# Minibinder design review: DUF3558 domain-containing protein

The target is a DUF3558 domain-containing protein from Actinomycetota.

Target sequence: MAGKRRIGAVLLALAACSSPGVPPSPWPADAVRDLLESDPAARTALLGTTGGPVYCGVDVLGGSADGRYAYVWADCGTFVRRDGVVEPGTGVSAPVRIDTTERTVELPGDGAAYAVGVRRLFPPELVDRLFQQDVTVDRTQAELLDRAVADLGGG

Starting binder: SEIAEKFVNALKFKILMNLGGVDISVELERVSDDSDEYEVTVLTSNDADVTVTVKDGTLTIEV

Folding the sequences together gives this model.
């Protein structure tokens, strides 16, 4: 029995769901995290040169209208195993722009350069939210440490 | 006043934020590998009083 197929125009509501000024990120948090943790240039931009594995917690804030950029808040750290104990090394907490086409990352500058950097890297609609962001984000070094212990404690 | 808190146990830690309209960079570095004390460097965008403390692994920033 071939069913009668009634194909009305099915409009994808994706643009309507993103109409509050900031489009959705082209990447989910896990994809951003994987890039930040694995890519040597991303790791250098976030933490400088490091000698251990990198772990990141990612809070996705949005994306660019053309689907090129992802905008996140990232909490990252390095961890090393020393005498059977996993210890934290260097950590960072900052807003980050990811170019998903080039697979590159950029952070705002320090101190007085921060606001200029945020305005340069992020769309105006997100800038206001970033300046109101509660930076007590629940991603803690304890969550990253737990991951590091799971990975490195087996060694 | 505006307050931000973050748990920190790293040897070196950096956080960027805008808090209470003030752009803030805080860098922490342990005085030594086994110390609970941190050397604190704060950069701000203006003359606002910014209080930064680290106690029992909690970084507190107040504007």
């Amino acid at each position: 029995m071939a069913g009668k197929r009634r194909i009305g125009a099915v409009l994808l509501a994706l643009a309507a769901c993103s109409s509050p000024g900031v489009p959705p990120s082209p990447w989910p948090a896990d994809a951003v995290r994987d890039l930040l943790e694995s890519d040597p240039a991303a790791r250098t931009a976030l933490l400088g040169t490091t000698g251990g594995p990198v772990y990141c917690g990612v809070d996705v804030l949005g994306g660019s209208a053309d689907g090129r950029y992802a905008y996140v808040w990232a909490d990252c750290g390095t961890f090393v195993r020393r005498d059977g104990v996993v210890e934290p090394g260097t950590g960072v907490s900052a807003p980050v722009r990811i170019d998903t086409t080039e697979r590159t990352v950029e952070l705002p500058g320090d101190g007085a350069a921060y606001a200029v950097g945020v305005r340069r890297l992020f769309p105006p609609e997100l800038v206001d939210r970033l300046f109101q962001q509660d930076v007590t984000v629940d991603r803690t070094q304890a969550e990253l440490l737990d991951r590091a212990v799971a990975d490195l404690g087996g060694g | 006043s505006e307050i931000a808190e973050k748990f920190v146990n790293a040897l070196k830690f950096k956080i960027l934020m805008n808090l209470g309209g003030v752009d803030i960079s805080v860098e922490l570095e342990r005085v030594s590998d086994d110390s609970d004390e941190y050397e604190v460097t704060v950069l701000t965008s203006n003359d606002a009083d910014v209080t930064v403390t680290v106690k029992d692994g909690t970084l507190t920033i107040e504007v």

All structures and binding outcomes here are a model's predictions, not measurements.

## Step 1: Positions 5, 17, 27 and 43

With aspartate in place of Glu5, glutamate in place of Met17, phenylalanine in place of Glu27 and proline in place of Leu43, the binder scores far below the start. Glu27 had sat near a like charge, target Asp110, and Leu43 against target Gly111. The variant cannot be placed reliably. Proline may disrupt its strand, but no swap is isolated.

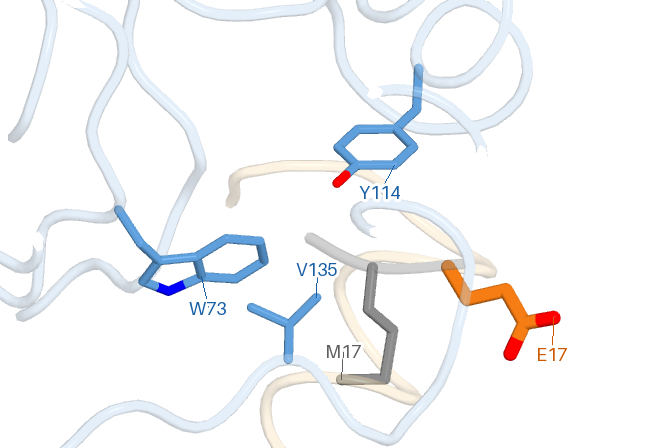
Glutamate (orange) in place of Met17 (gray), with target Trp73, Tyr114 and Val135 (blue). These views use one predicted model apiece and draw its polar contacts as dashes; only those that persist from model to model count as bonds in the text.

## Step 2: Position 4

Threonine in place of Ala4 is expected to enhance affinity, and this variant becomes the parent sequence. Alanine grazed target Val135, while threonine has no lasting contact. Elsewhere, binder Val8 gains packing against target Pro88 and Gln141, which may outweigh binder Lys6 losing its salt bridge to target Asp75 and binder Glu5 approaching that same acid.

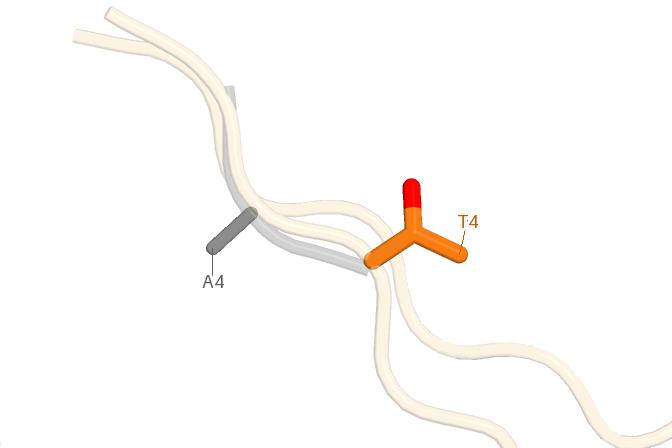
Threonine in place of Ala4, with the old binder overlaid on the new pose.

## Step 3: Positions 3, 13 and 43

Phenylalanine in place of Ile3, tyrosine in place of Phe13 and tryptophan in place of Leu43 make the modelled interaction much weaker. No dependable pose emerges. Of the original residues, only Phe13 packed substantially, against target Gly91, Val92 and Gln141, so the added hydroxyl is one possible cause.

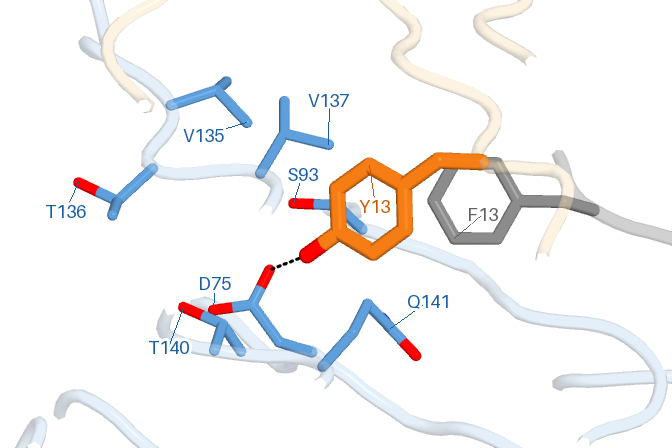
Tyrosine in place of Phe13, with target residues including Asp75, Ser93 and Gln141.

## Step 4: Position 14

Tyrosine in place of Lys14 is predicted to destabilize the complex severely. Lysine made backbone hydrogen bonds with target Gly91 and Ser93 and a salt bridge with target Asp110. Losing that charge pair may explain why the variant finds no clear binding position.

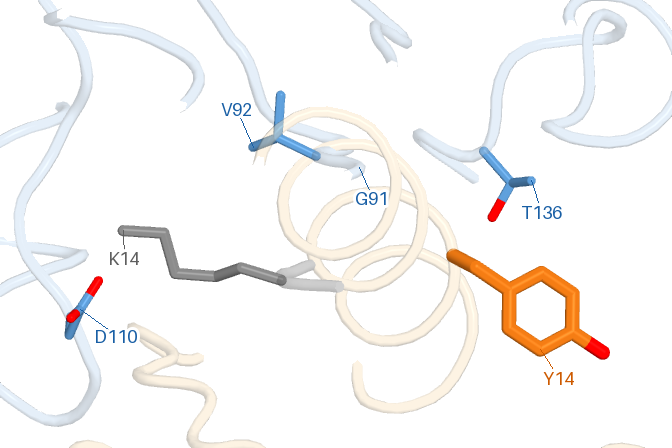
Tyrosine in place of Lys14, overlaid on the earlier pose, with target Gly91, Val92 and Asp110.

## Step 5: Positions 8, 10, 30 and 43

Isoleucine in place of Val8, valine in place of Ala10, histidine in place of Arg30 and lysine in place of Leu43 together score far below the parent sequence. Val8 and Ala10 both rested on target Pro88, so larger side chains might crowd it. With four swaps and an uncertain pose, the cause stays open.

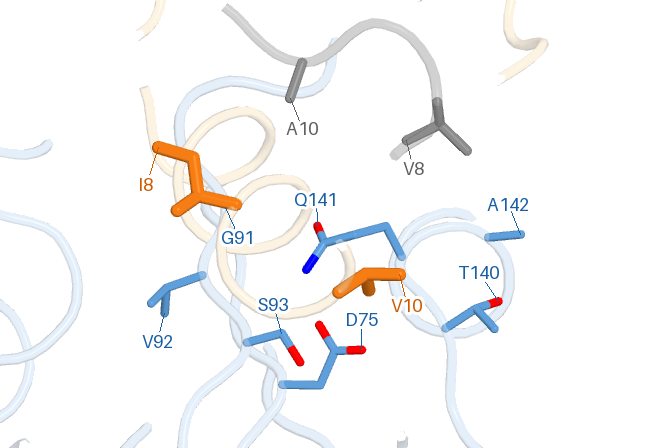
Isoleucine and valine in place of Val8 and Ala10, overlaid on the earlier pose, with target Thr140, Gln141 and Ala142.

## Step 6: Position 11

With arginine in place of Leu11, the modelled interaction gets stronger, and the swap is kept. This loop residue retains its packing and backbone hydrogen bond with target Gly89 and adds a backbone bond to target Pro88. The benefit may come from loop geometry, since no salt bridge appears.

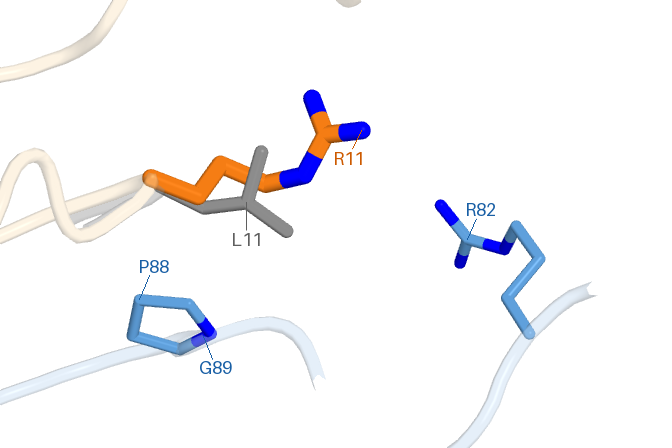
Arginine in place of Leu11, with target Arg82, Pro88 and Gly89.

## Step 7: Position 9

Histidine in place of Asn9 is expected to reduce affinity sharply. The loop asparagine had no persistent target contact, and histidine only brushes target Pro88. The contacts do not explain the loss.

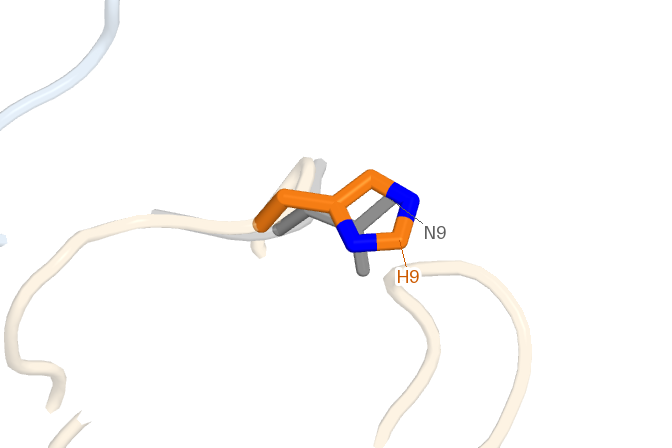
Histidine in place of the binder's Asn9.

## Step 8: Position 13

Glycine in place of Phe13 scores far below the parent sequence. The ring's packing against target Gly91, Val92 and Gln141 gives way to a different pose, in which glycine just grazes target Val135. Since the tyrosine-containing variant also fared badly, a large, fully nonpolar side chain seems preferred.

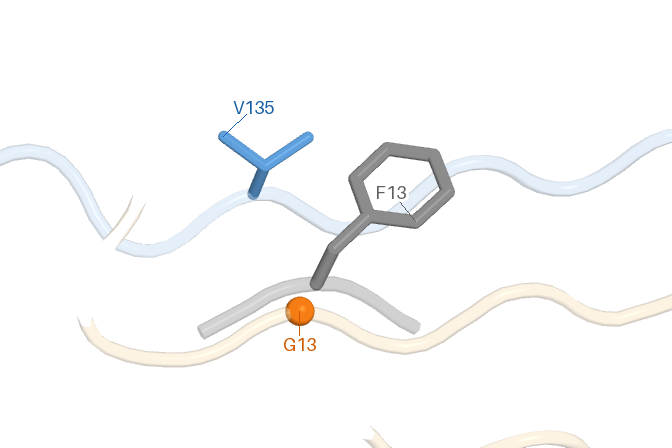
Glycine in place of Phe13, with target Val135 and the old binder overlaid on the new pose.

## Step 9: Position 16

Phenylalanine in place of Leu16 weakens the modelled interaction. Leucine paired its backbone with target Ser93 and lay against target Ala94, Asp110 and Tyr114. The binder now sits differently, with phenylalanine contacting target Thr136 and Asp138 and pairing with the target's Val137 and Arg139 backbone. The ring may be too bulky for the original site.

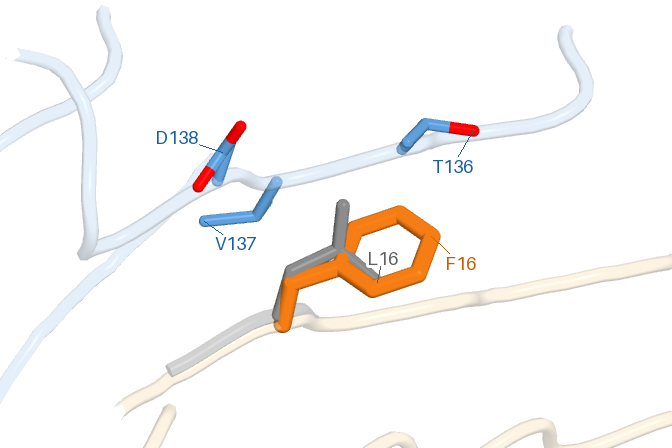
Phenylalanine in place of Leu16, with target Thr136, Val137 and Asp138 and the old binder overlaid on the new pose.

## Step 10: Positions 3, 5 and 15

Glutamate in place of Ile3, isoleucine in place of Glu5 and threonine in place of Ile15 are predicted to stabilize the complex, and all carry forward. Position 3 keeps target Val137 and adds target Gln133. Position 5 trades likely repulsion from target Asp75 for nonpolar contact with Val137. Thr15 preserves packing against target Ser93 and adds a hydrogen bond to its backbone. Any of these could contribute.

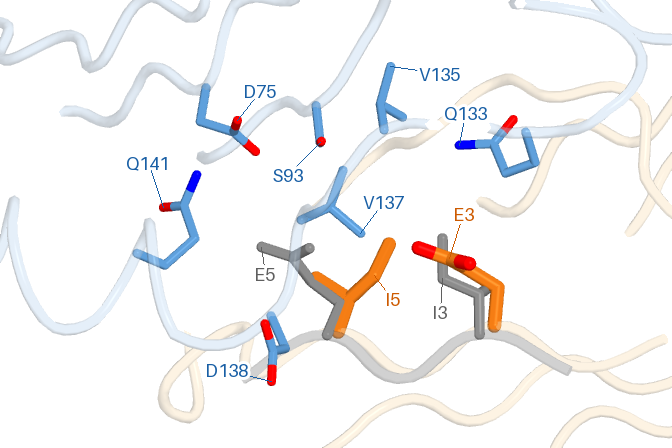
Isoleucine in place of Glu5 and glutamate in place of Ile3, with target Asp75, Gln133 and Val137.

## Step 11: Positions 3, 12, 33 and 39

Isoleucine in place of Glu3, threonine in place of Lys12, glutamate in place of Asp33 and aspartate in place of Glu39 score above the parent sequence and are retained. Thr12 keeps the backbone pairing with target Gly89 and Gly91 and turns packing against target Thr90 into a hydrogen bond. The longer Glu33 forms a new salt bridge with target Arg82. Ile3 keeps only target Val137, and position 39 remains unengaged.

Binder Thr4 also gains hydrogen bonds to target Asp138 and Arg139, and binder Val8 reaches target Leu145. No single swap can take the credit.

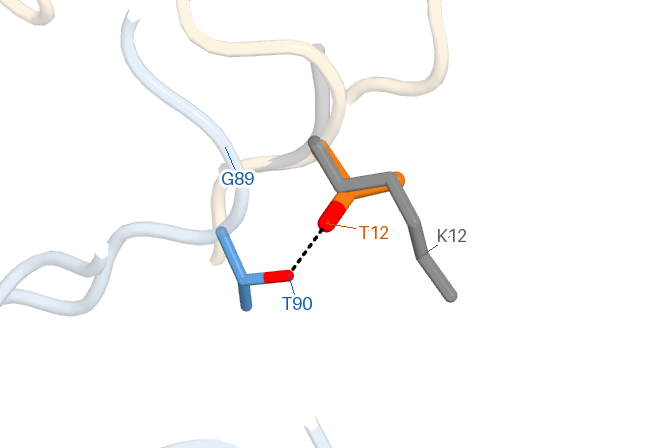
Threonine in place of Lys12, with target Gly89 and Thr90.

## Step 12: Position 43

Tyrosine in place of Leu43 is expected to reduce affinity greatly. Leucine only skimmed target Asp110 and Gly111, whereas tyrosine presses against target Gly111 and Ala112. However, binder Asn18, Asp23 and Ser45 lose their packing with target Tyr114, Ala115 and Ala112, respectively. The ring may displace these neighbours.

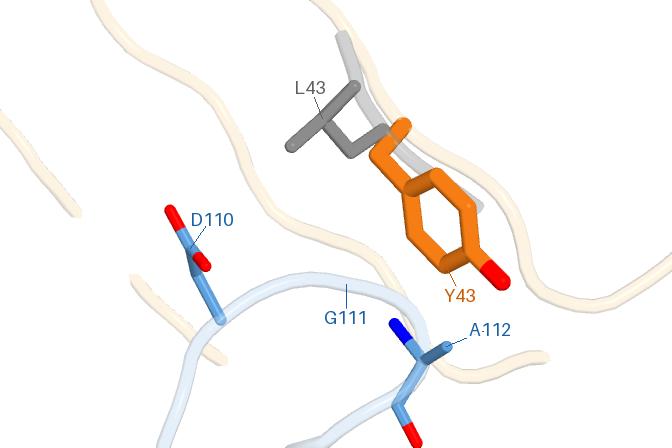
Tyrosine in place of Leu43, with target Asp110, Gly111 and Ala112.

## Step 13: Position 24

Methionine in place of Ile24 leaves predicted affinity essentially unchanged, so the parent sequence stays. Both residues only graze target Gly111. Binder Leu16 gains target Leu107 while binder Phe13 loses target Gln141, changes that may cancel.

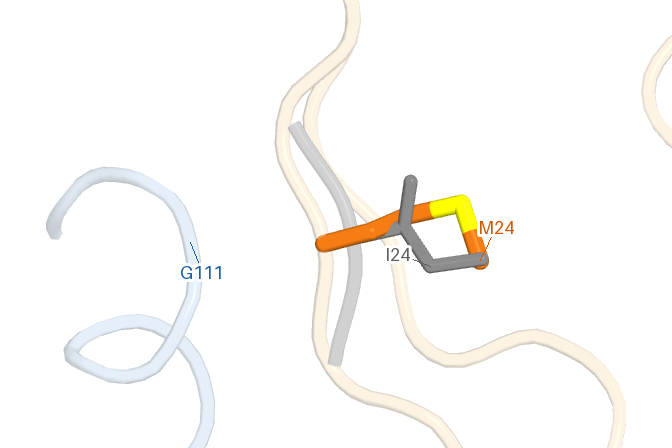
Methionine in place of Ile24, with target Gly111.

## Step 14: Positions 3, 11 and 15

With valine in place of Ile3, proline in place of Arg11 and isoleucine in place of Thr15, the modelled interaction gets far weaker. The pose shifts: positions 3 and 11 disengage, position 15 moves from target Ser93 to Val137, and binder Thr4 and Lys6 lose their backbone bonds to target Arg139. Proline lacks an amide hydrogen and could break the pairing at target Pro88 and Gly89, though it is not tested alone.

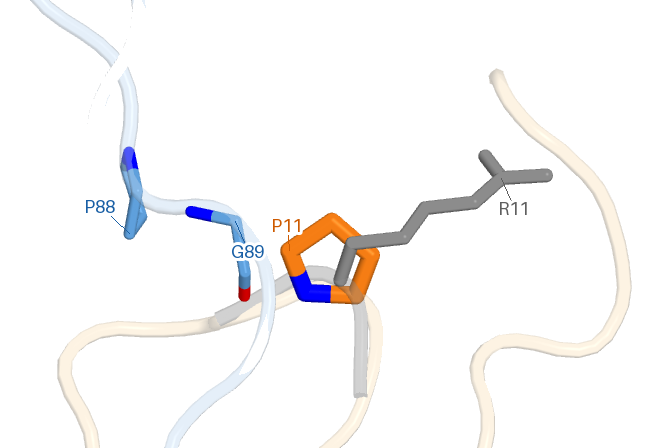
Proline in place of Arg11, with target Pro88 and Gly89.

## Step 15: Position 7

Tryptophan in place of Phe7 is predicted to destabilize the complex greatly. This loop phenylalanine had only marginal contact with target Gln141, which does not explain why the variant has no reliable pose.

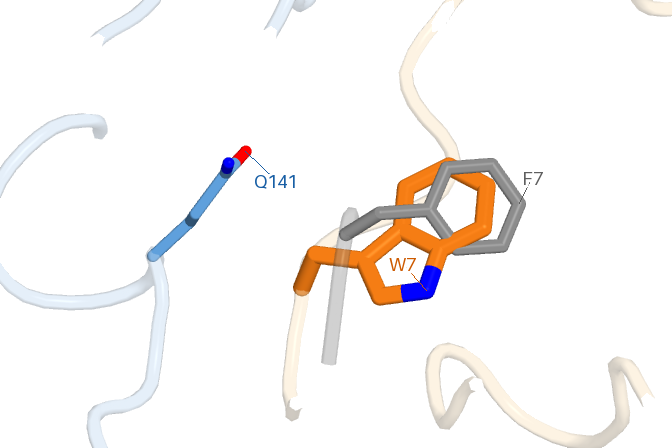
Tryptophan in place of Phe7, with target Gln141.

## Step 16: Position 23

Leucine in place of Asp23 scores far below the parent sequence. Aspartate lay against Tyr114 and Ala115 in a target helix, and the variant cannot be placed with confidence. A short polar side chain may suit this site better.

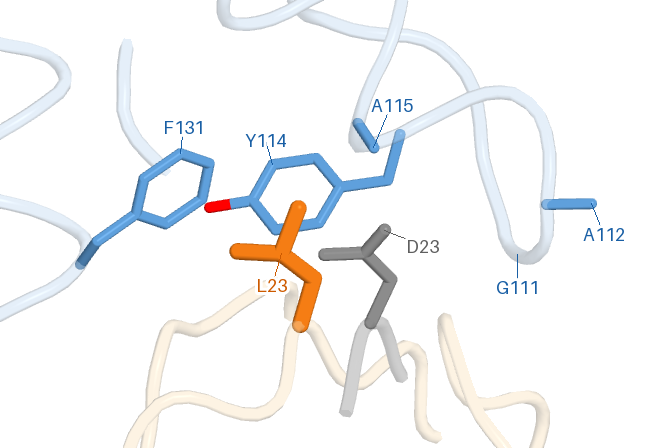
Leucine in place of Asp23, with target residues including Tyr114, Ala115 and Phe131.

## Step 17: Positions 1, 3, 5 and 23

Alanine in place of Ser1, leucine in place of Ile3, threonine in place of Ile5 and glutamate in place of Asp23 are expected to reduce affinity steeply. In a different pose, positions 3 and 5 leave target Val137 and Arg139 for target Pro88 and Gly91. Ala1 brushes target Glu87, and Glu23 loses the target helix. The individual effects cannot be separated.

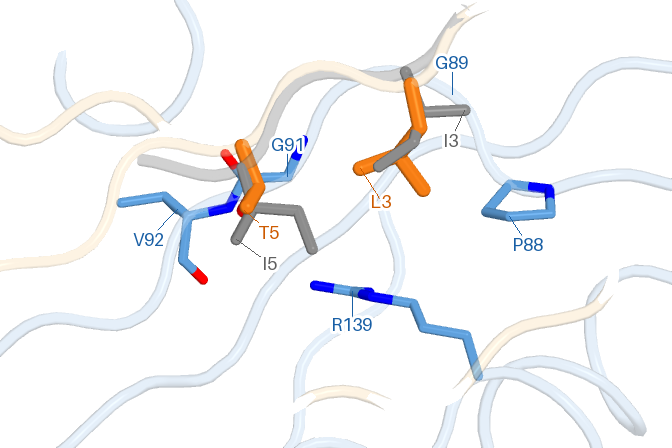
Leucine and threonine in place of Ile3 and Ile5, with target Pro88, Gly91 and Arg139 and the old binder overlaid on the new pose.

## What this target wants

The best design comes from step 11 and builds on steps 2, 6 and 10. It scores far above the start, with a confidently predicted interface.

Final binder: SEITIKFVNARTFKTLMNLGGVDISVELERVSEDSDEYDVTVLTSNDADVTVTVKDGTLTIEV

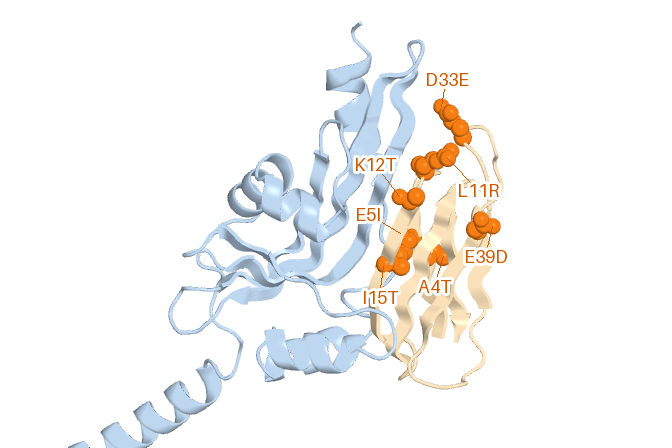
The final complex, with the target pale blue, the binder pale orange and side chains changed from the start as orange spheres.

The predictions favor backbone pairing along two target segments: binder residues 11 to 16 with Pro88 through Ser93, and binder Thr4 and Lys6 with Arg139 and Gln141. Threonines at binder positions 4, 12 and 15 suit these strands and add hydrogen bonds. Nonpolar packing comes from binder Ile3, Ile5, Val8, Phe13 and Leu16, with single swaps supporting the last two.

They also favor a positive charge at position 14 facing target Asp110, a short aspartate at 23 and, less certainly, glutamate at 33 facing target Arg82. Arginine is preferred to leucine at 11. They disfavor glycine at 13, histidine at 9, tryptophan at 7, aromatic replacements at 14, 16 and 43, and probably proline wherever the backbone must pair.